# Side-chain preferences of a minibinder for a DUF3293 domain-containing protein

The starting design is a 75-residue minibinder that lays two helices against a helical surface of its target, a DUF3293 domain-containing protein from Pseudomonadota. All structures and binding outcomes described here are computed, and none comes from an experiment.

Target sequence: MSRRRDDLARAYRRARYRVADGDAAFDMRIGEPCEPLRALMARRGVGRAAFLTACNPGSAPQSDDDNRAAQALLRAAVESAGFVVFDGAGLDPDGDWPPEPSLLVLGIDRERAAALAERFGQNAFVWLAADATPVLVWTGAPDDAGHG

Starting design: NEEIRRAIRAIKMIIGILDDLWMKVYKARRKSKSKETKKKLSKAYRIVVRALDAAEKILIALEEINEELEEEEEQ

Co-folded model of the target and the binder:
Amino acid sequence: MSRRRDDLARAYRRARYRVADGDAAFDMRIGEPCEPLRALMARRGVGRAAFLTACNPGSAPQSDDDNRAAQALLRAAVESAGFVVFDGAGLDPDGDWPPEPSLLVLGIDRERAAALAERFGQNAFVWLAADATPVLVWTGAPDDAGHG
Amino acid sequence: NEEIRRAIRAIKMIIGILDDLWMKVYKARRKSKSKETKKKLSKAYRIVVRALDAAEKILIALEEINEELEEEEEQ
């Protein structure tokens, strides 16, 4: 358990979390302040956000079609709840795995973000407070997710 | 098409109710101290998530149909 979580944590910390903001894009890194994100949150009047995906639940690769369908459900869920979203992707800096479609969800509280991550079978998600320094948040025990 | 637009409004109302229920069940499960009660709440949680997912799928489908009908009406 702890060895597997350590391996996942290293992978998640190596990843880049790209956000598309109109014609521009910026990358976030766990533990590093991200000025473009801080500016975006300030412009939108929010002090919190989450970077979420519905792709590859349990960190188990699935087909592009299954990932597309899951991501469409995540988008519908967050937009139906009234949140502003920006398209994004999780990126492997070495190119060993393909970009993983994701969403930056502005203004969402941490409890709802955690509930969404669990609902879509994710081991962790990226939490963003007003200082715009991304933090990795684990969704709890893997057995509690129940979806995969 | 007015019937499709009415259906979209109706499913959005249903999603709002299911969303509220989803968060209530999620919170109740996290607060539960009994292993047996937590198990039962986890079953309820999964059912609510399936209902919410189904409602969101209905919304997606109806919005796609509405967009197609609007494009056809403009020809």

On the binder's first helix, Trp22, Met23 and Tyr26 gather around target Ala115, while Asp19 and Arg29 form salt bridges with target Arg112 and Glu118, respectively. The second helix meets target Arg119 and the stretch from Ala72 to Ser80. Throughout, residues cited with numbers of 72 or above belong to the target, and the rest to the binder.

Each variant is made from, and compared with, the best design so far, called the template. Its mutations are carried forward only if it replaces that template.

## 1. Positions 15, 45 and 60

This variant has arginine in place of Ile15, leucine in place of Tyr45 and lysine in place of Ile60. Ile60 rests against target Ala72 and Ala76, whereas the other two only graze the target. The calculation strongly disfavors the combination and finds no reliable bound arrangement. A charge facing two alanines may be costly, although no mutation can be singled out.

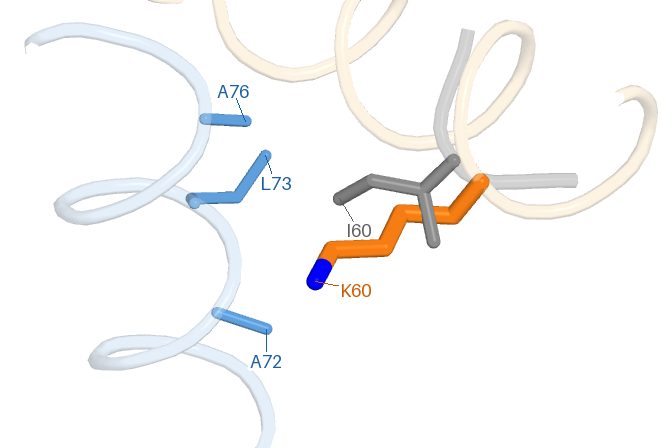
Lysine (orange) in place of Ile60 (gray) is shown near target Ala72, Leu73 and Ala76 (blue), with the variant overlaid on the template's pose. Dashes in these pictures mark polar contacts in a single prediction; the discussion ignores those that don't recur across predictions.

## 2. Positions 29 and 56

Tyrosine stands in place of Arg29, the partner of target Glu118, and lysine in place of Glu56, which touches Ala76 and hydrogen-bonds to Ser80. Binding is predicted to diminish sharply. No dependable pose emerges, perhaps because a salt bridge is removed while a positive charge arrives near Arg119.

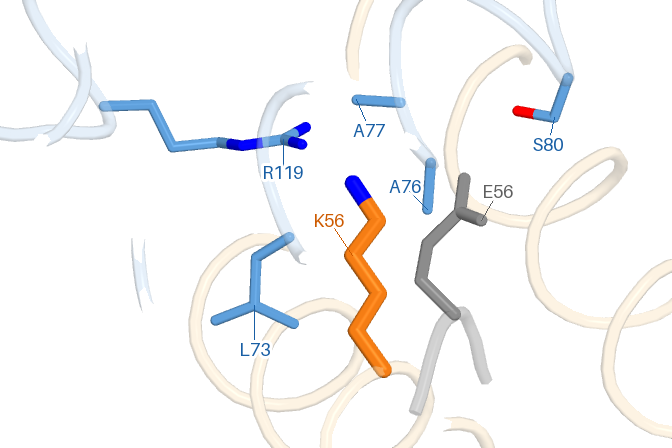
Lysine in place of Glu56 appears with target Ala76, Ser80 and Arg119.

## 3. Positions 45 and 56

Here glutamate is in place of Tyr45, which brushes target Ala115, Glu118 and Arg119, and glutamine is in place of Glu56, the partner of Ser80. The modelled interface deteriorates. Glu45 finds no lasting contact, while Gln56 touches Ala76 and Ala77 and hydrogen-bonds to Arg119. Losing either the aromatic ring or the charge at 56 could be responsible.

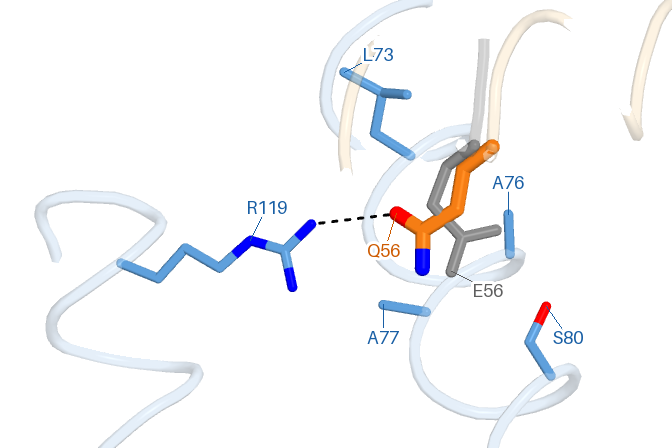
Glutamine in place of Glu56 is drawn with target Ala76, Ala77 and Arg119.

## 4. Positions 26 and 60

Arginine in place of Tyr26 and alanine in place of Ile60 alter residues that cover target Ala115 and the Ala72–Ala76 patch, respectively. The pair is disfavored by the calculation. Arg26 retains Ala115 and adds a salt bridge to Glu118, but Ala60 falls short of the target and Lys27 leaves Glu111. The lost packing probably outweighs the new bridge.

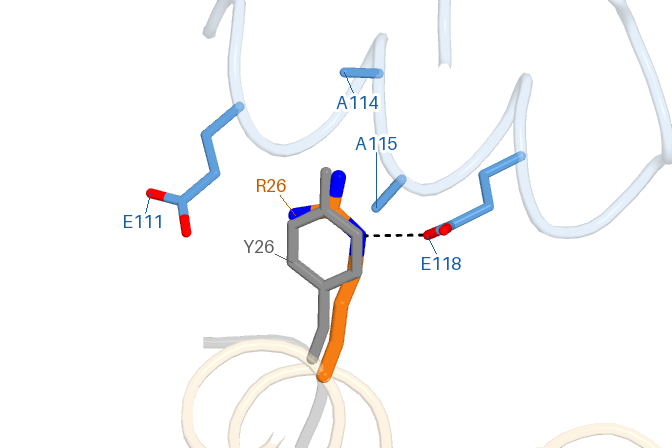
Arginine in place of Tyr26 appears with target Glu111, Ala115 and Glu118.

## 5. Positions 46, 56 and 57

The mutations are asparagine in place of Arg46, isoleucine in place of Glu56 and leucine in place of Lys57. Arg46 skims target His147, Glu56 meets Ala76 and Ser80, and Lys57 lies against Leu73. Predicted binding is essentially unchanged, and the template stays. Asn46 makes no stable contact, but both hydrophobic residues touch Leu73, and Ile56 also covers Ala76 and Ala77. Nonpolar packing may offset the lost hydrogen bond.

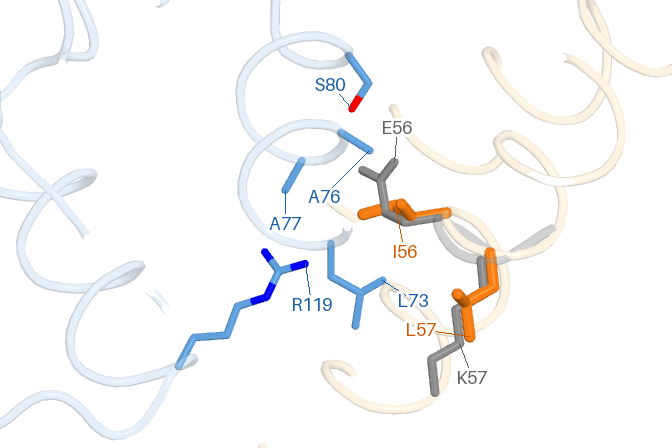
Isoleucine in place of Glu56 and leucine in place of Lys57 appear with target Leu73, Ala76 and Ala77.

## 6. Positions 51 and 67

Glutamate in place of Ala51 and lysine in place of Glu67 change two second-helix residues that lack persistent target contacts. The variant is favored by the calculation and becomes the template. Neither new residue engages the target, so the contacts do not explain the gain.

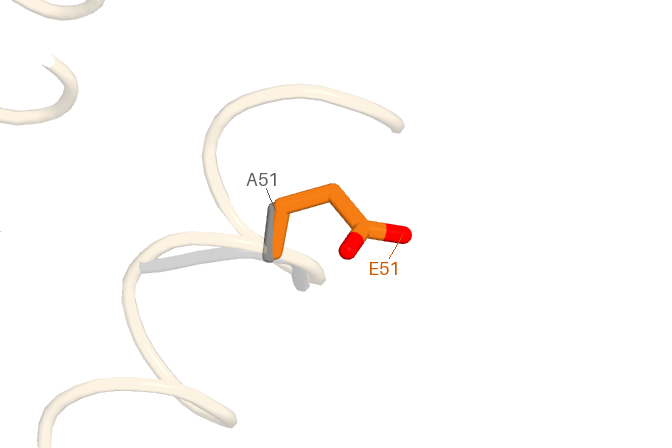
Glutamate in place of Ala51 has no target residue near enough to be drawn.

## 7. Positions 56, 57 and 59

This variant carries arginine in place of Glu56, valine in place of Lys57 and isoleucine in place of Leu59. In the template, Glu56 contacts target Leu73, Ala76 and Ser80, Lys57 contacts Leu73, and Leu59 grazes Ser80. The modelled interface deteriorates severely. Arg56 lies on Ala76 and Ala77, and Ile60 gains Ala72, but Val57 scarcely reaches Leu73 and Asp53 leaves it. Poorer coverage of Leu73 and a positive charge near Arg119 are plausible causes.

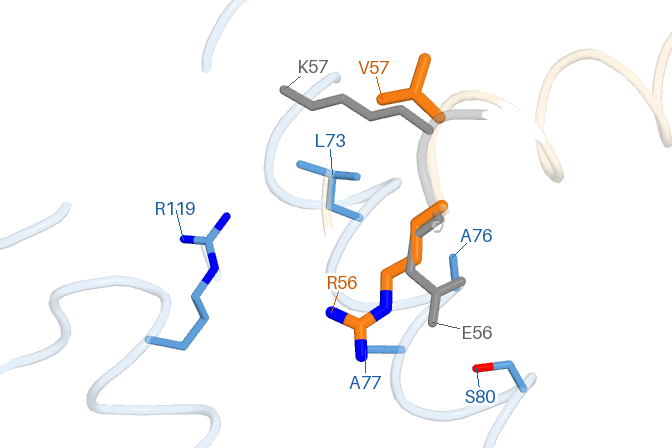
Arginine in place of Glu56 and valine in place of Lys57 appear with target Leu73, Ala76 and Arg119.

## 8. Positions 29, 52 and 53

Histidine in place of Arg29 and asparagine in place of Asp53 change the salt-bridge partners of target Glu118 and Arg119. Isoleucine is also in place of Leu52, which flanks Arg119. Together they are predicted to diminish binding. His29 touches Pro142, Ile52 stays against Arg119, and Asn53 hydrogen-bonds to it. These neutral contacts may not make up for losing both bridges.

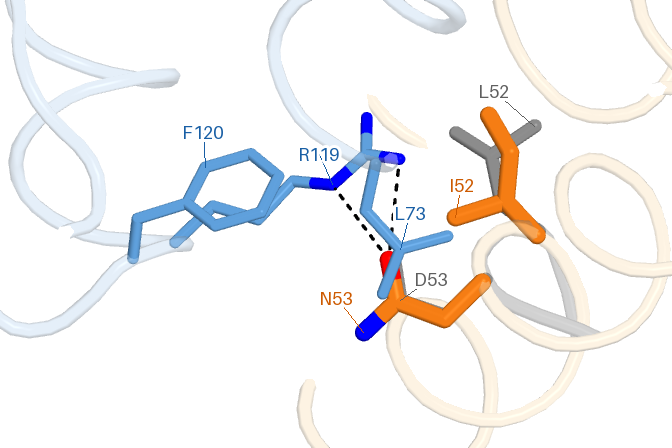
Asparagine in place of Asp53 and isoleucine in place of Leu52 appear with target Leu73, Arg119 and Phe120.

## 9. Positions 26, 45 and 52

Leucine is in place of Tyr26, phenylalanine in place of Tyr45 and methionine in place of Leu52. Tyr26 covers target Ala115, Tyr45 is peripheral, and Leu52 leans on Arg119. The variant is heavily disfavored by the calculation, with no well-defined complex. Since all three replacements are hydrophobic, side-chain shape or the tyrosine hydroxyls may matter.

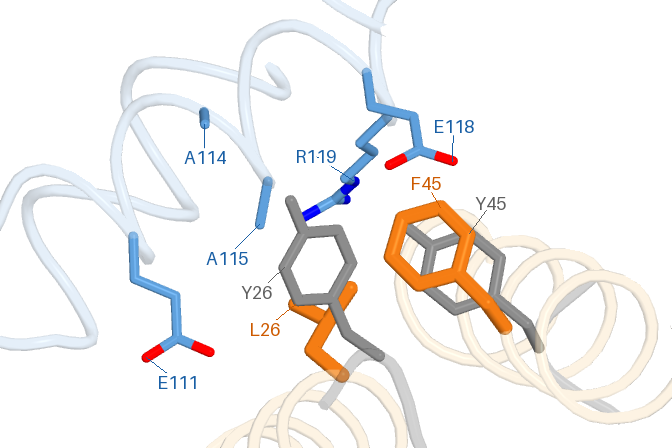
Leucine in place of Tyr26 and phenylalanine in place of Tyr45 appear with target Ala115, Glu118 and Arg119.

## 10. Positions 49 and 57

Tyrosine in place of Val49 and phenylalanine in place of Lys57 put rings at positions touching target Arg119 and Leu73, respectively. The modelled interface deteriorates. Both contacts persist, and Tyr45 even gains packing against Glu118 and a hydrogen bond to the Ala115 backbone. The contacts therefore leave the decline unexplained.

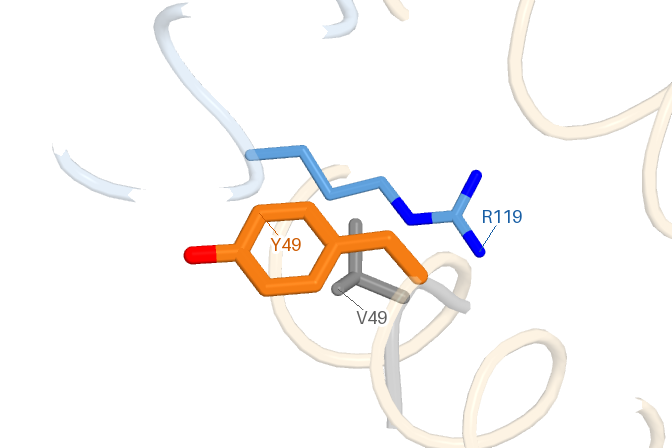
Tyrosine in place of Val49 is drawn with target Arg119.

## 11. Positions 15, 53 and 57

The mutations are valine in place of Ile15, threonine in place of Asp53 and arginine in place of Lys57. Ile15 grazes target Ser80, the other two touch Leu73, and Asp53 forms a salt bridge with Arg119. The set is predicted to boost binding, and this variant becomes the template.

Val15 still grazes Ser80, Thr53 and Arg57 retain Leu73, and Thr53 hydrogen-bonds to Arg119. Glu56 leaves Leu73, Ala76 and Ser80 to take over the salt bridge with Arg119, while Ile60 gains Ala72 and Leu73. This rearrangement probably underlies the gain, though no single mutation can be credited.

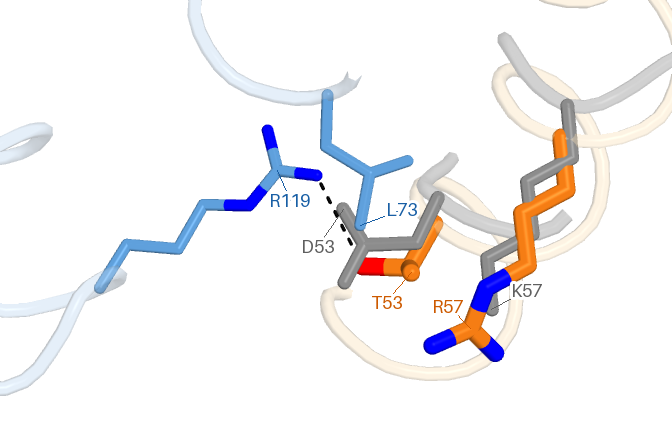
Threonine in place of Asp53 and arginine in place of Lys57 appear with target Leu73 and Arg119.

## 12. Positions 15 and 23

Isoleucine returns in place of Val15, near target Ser80, with tryptophan in place of Met23, which lies across Arg112 and Ala115. The calculation disfavors this variant. Trp23 keeps both contacts and adds Glu111, while Ile15 remains marginal. The contacts offer no clear cause, although extra bulk at either position may fit less well.

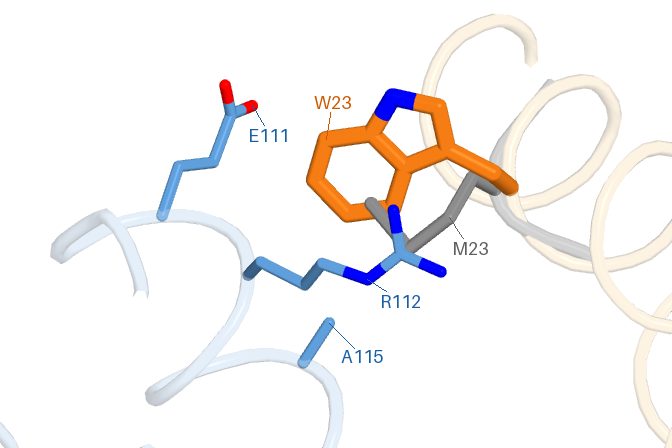
Tryptophan in place of Met23 is shown with target Glu111, Arg112 and Ala115.

## 13. Positions 26 and 53

Glutamate stands in place of Tyr26, which covers target Ala115, and arginine in place of Thr53, which touches Leu73 and hydrogen-bonds to Arg119. Predicted binding diminishes greatly. Glu26 now lies near Glu118 and Arg53 near Arg119, so repulsion between like charges is the likely reason.

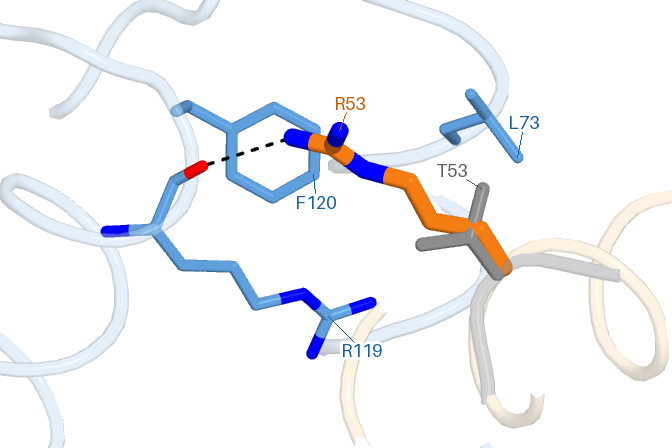
Arginine in place of Thr53 appears with target Leu73, Arg119 and Phe120.

## 14. Positions 45, 49 and 52

Phenylalanine is in place of both Tyr45 and Leu52, and glutamate in place of Val49. Val49 and Leu52 press against target Arg119, which Tyr45 only brushes. The modelled interface deteriorates markedly. Glu49 touches Arg119 without forming a salt bridge, and both rings make only glancing contact. Met23 shifts from Ala115 to Glu111, and Lys27 loses its bridge to Glu111, suggesting that disturbed packing around Arg119 also unsettles the first helix.

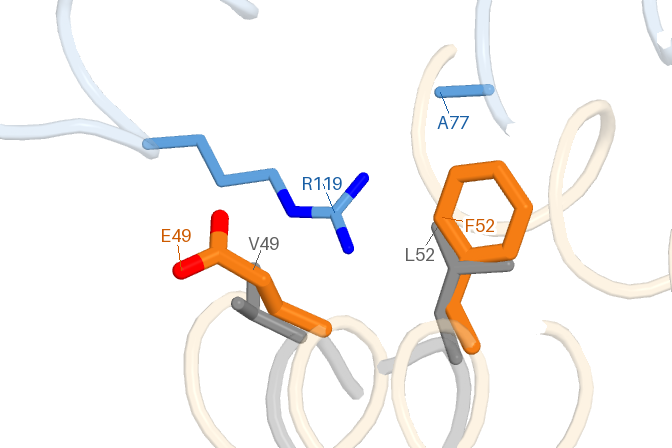
Phenylalanine in place of Leu52 and glutamate in place of Val49 appear with target Ala77 and Arg119.

## 15. Positions 15 and 22

Isoleucine in place of Val15, beside target Ser80, now accompanies tyrosine in place of Trp22, which spans Ala115, Leu116 and Arg119. The pair is predicted to diminish binding. Tyr22 hydrogen-bonds to the Ala115 backbone but no longer reaches Leu116. The smaller ring may cover this patch less well, although Ile15 could also contribute.

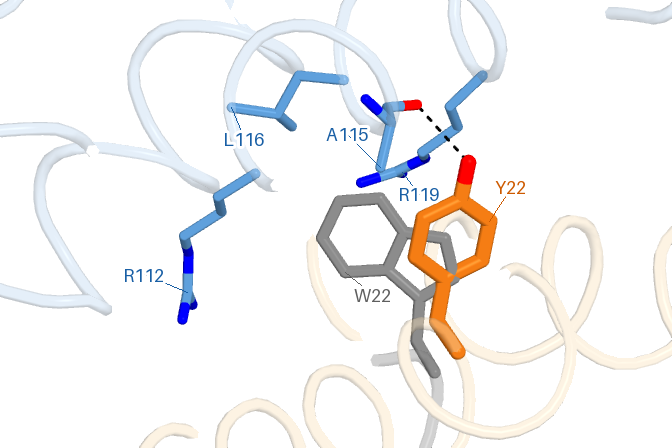
Tyrosine in place of Trp22 is drawn with target Ala115, Leu116 and Arg119.

## 16. Positions 15, 52 and 56

This variant has alanine in place of Val15, histidine in place of Leu52 and glutamine in place of Glu56. Val15 skims target Ser80, Leu52 flanks Arg119, and Glu56 touches Ala77 and pairs with Arg119. It is disfavored by the calculation. Ala15 loses contact, His52 touches Ala77 and hydrogen-bonds to Arg119, Gln56 turns to Ala76 and Ser80, and Met23 leaves Ala115. The new contacts probably do not repay the lost salt bridge and packing.

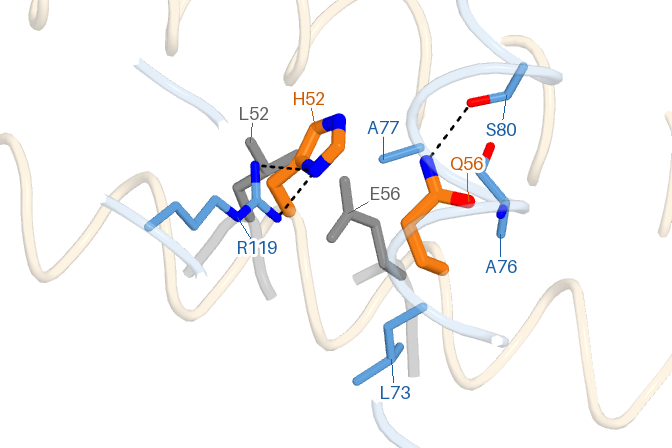
Glutamine in place of Glu56 and histidine in place of Leu52 appear with target Ala76, Ala77, Ser80 and Arg119.

## The resulting design and the target's preferences

The best design is variant 11, which the calculation strongly favors over the start. It carries Glu51 and Lys67 from variant 6, together with Val15, Thr53 and Arg57.

Final design: NEEIRRAIRAIKMIVGILDDLWMKVYKARRKSKSKETKKKLSKAYRIVVRELTAAERILIALEEINKELEEEEEQ

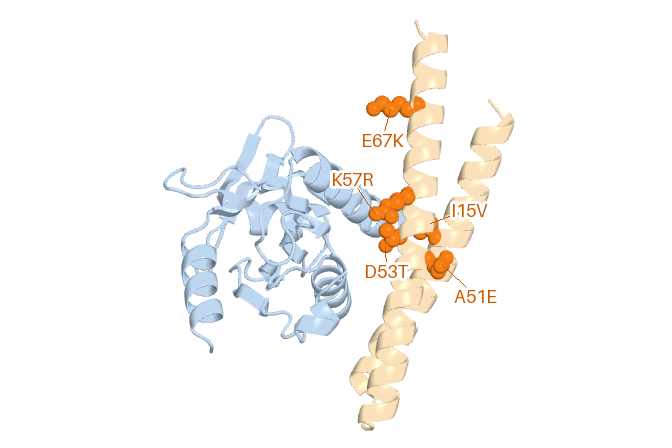
The final complex shows the target in pale blue and the binder in pale orange, with side chains that differ from the start as orange spheres.

The final interface is predicted with confidence, but because every variant combines mutations, preferences at single positions remain inferences. On the first helix, the predictions favor Trp22, Met23 and Tyr26 as a broad, largely nonpolar cover for target Ala115, with the tryptophan reaching Leu116. Complementary charges surround them: Asp19 pairs with target Arg112, Lys27 and Arg30 with Glu111, and Arg29 with Glu118.

On the second helix, they favor holding target Arg119 with aliphatic Val49 and Leu52, a small hydrogen-bonding residue at 53 and an acid at 56. A long side chain at 57 covers Leu73, and hydrophobic Ile60 spans Ala72, Leu73 and Ala76. The predictions argue against a negative charge at 26, positive charges at 53, 56 or 60, rings at 49 or 52, and smaller side chains at 22 or 60.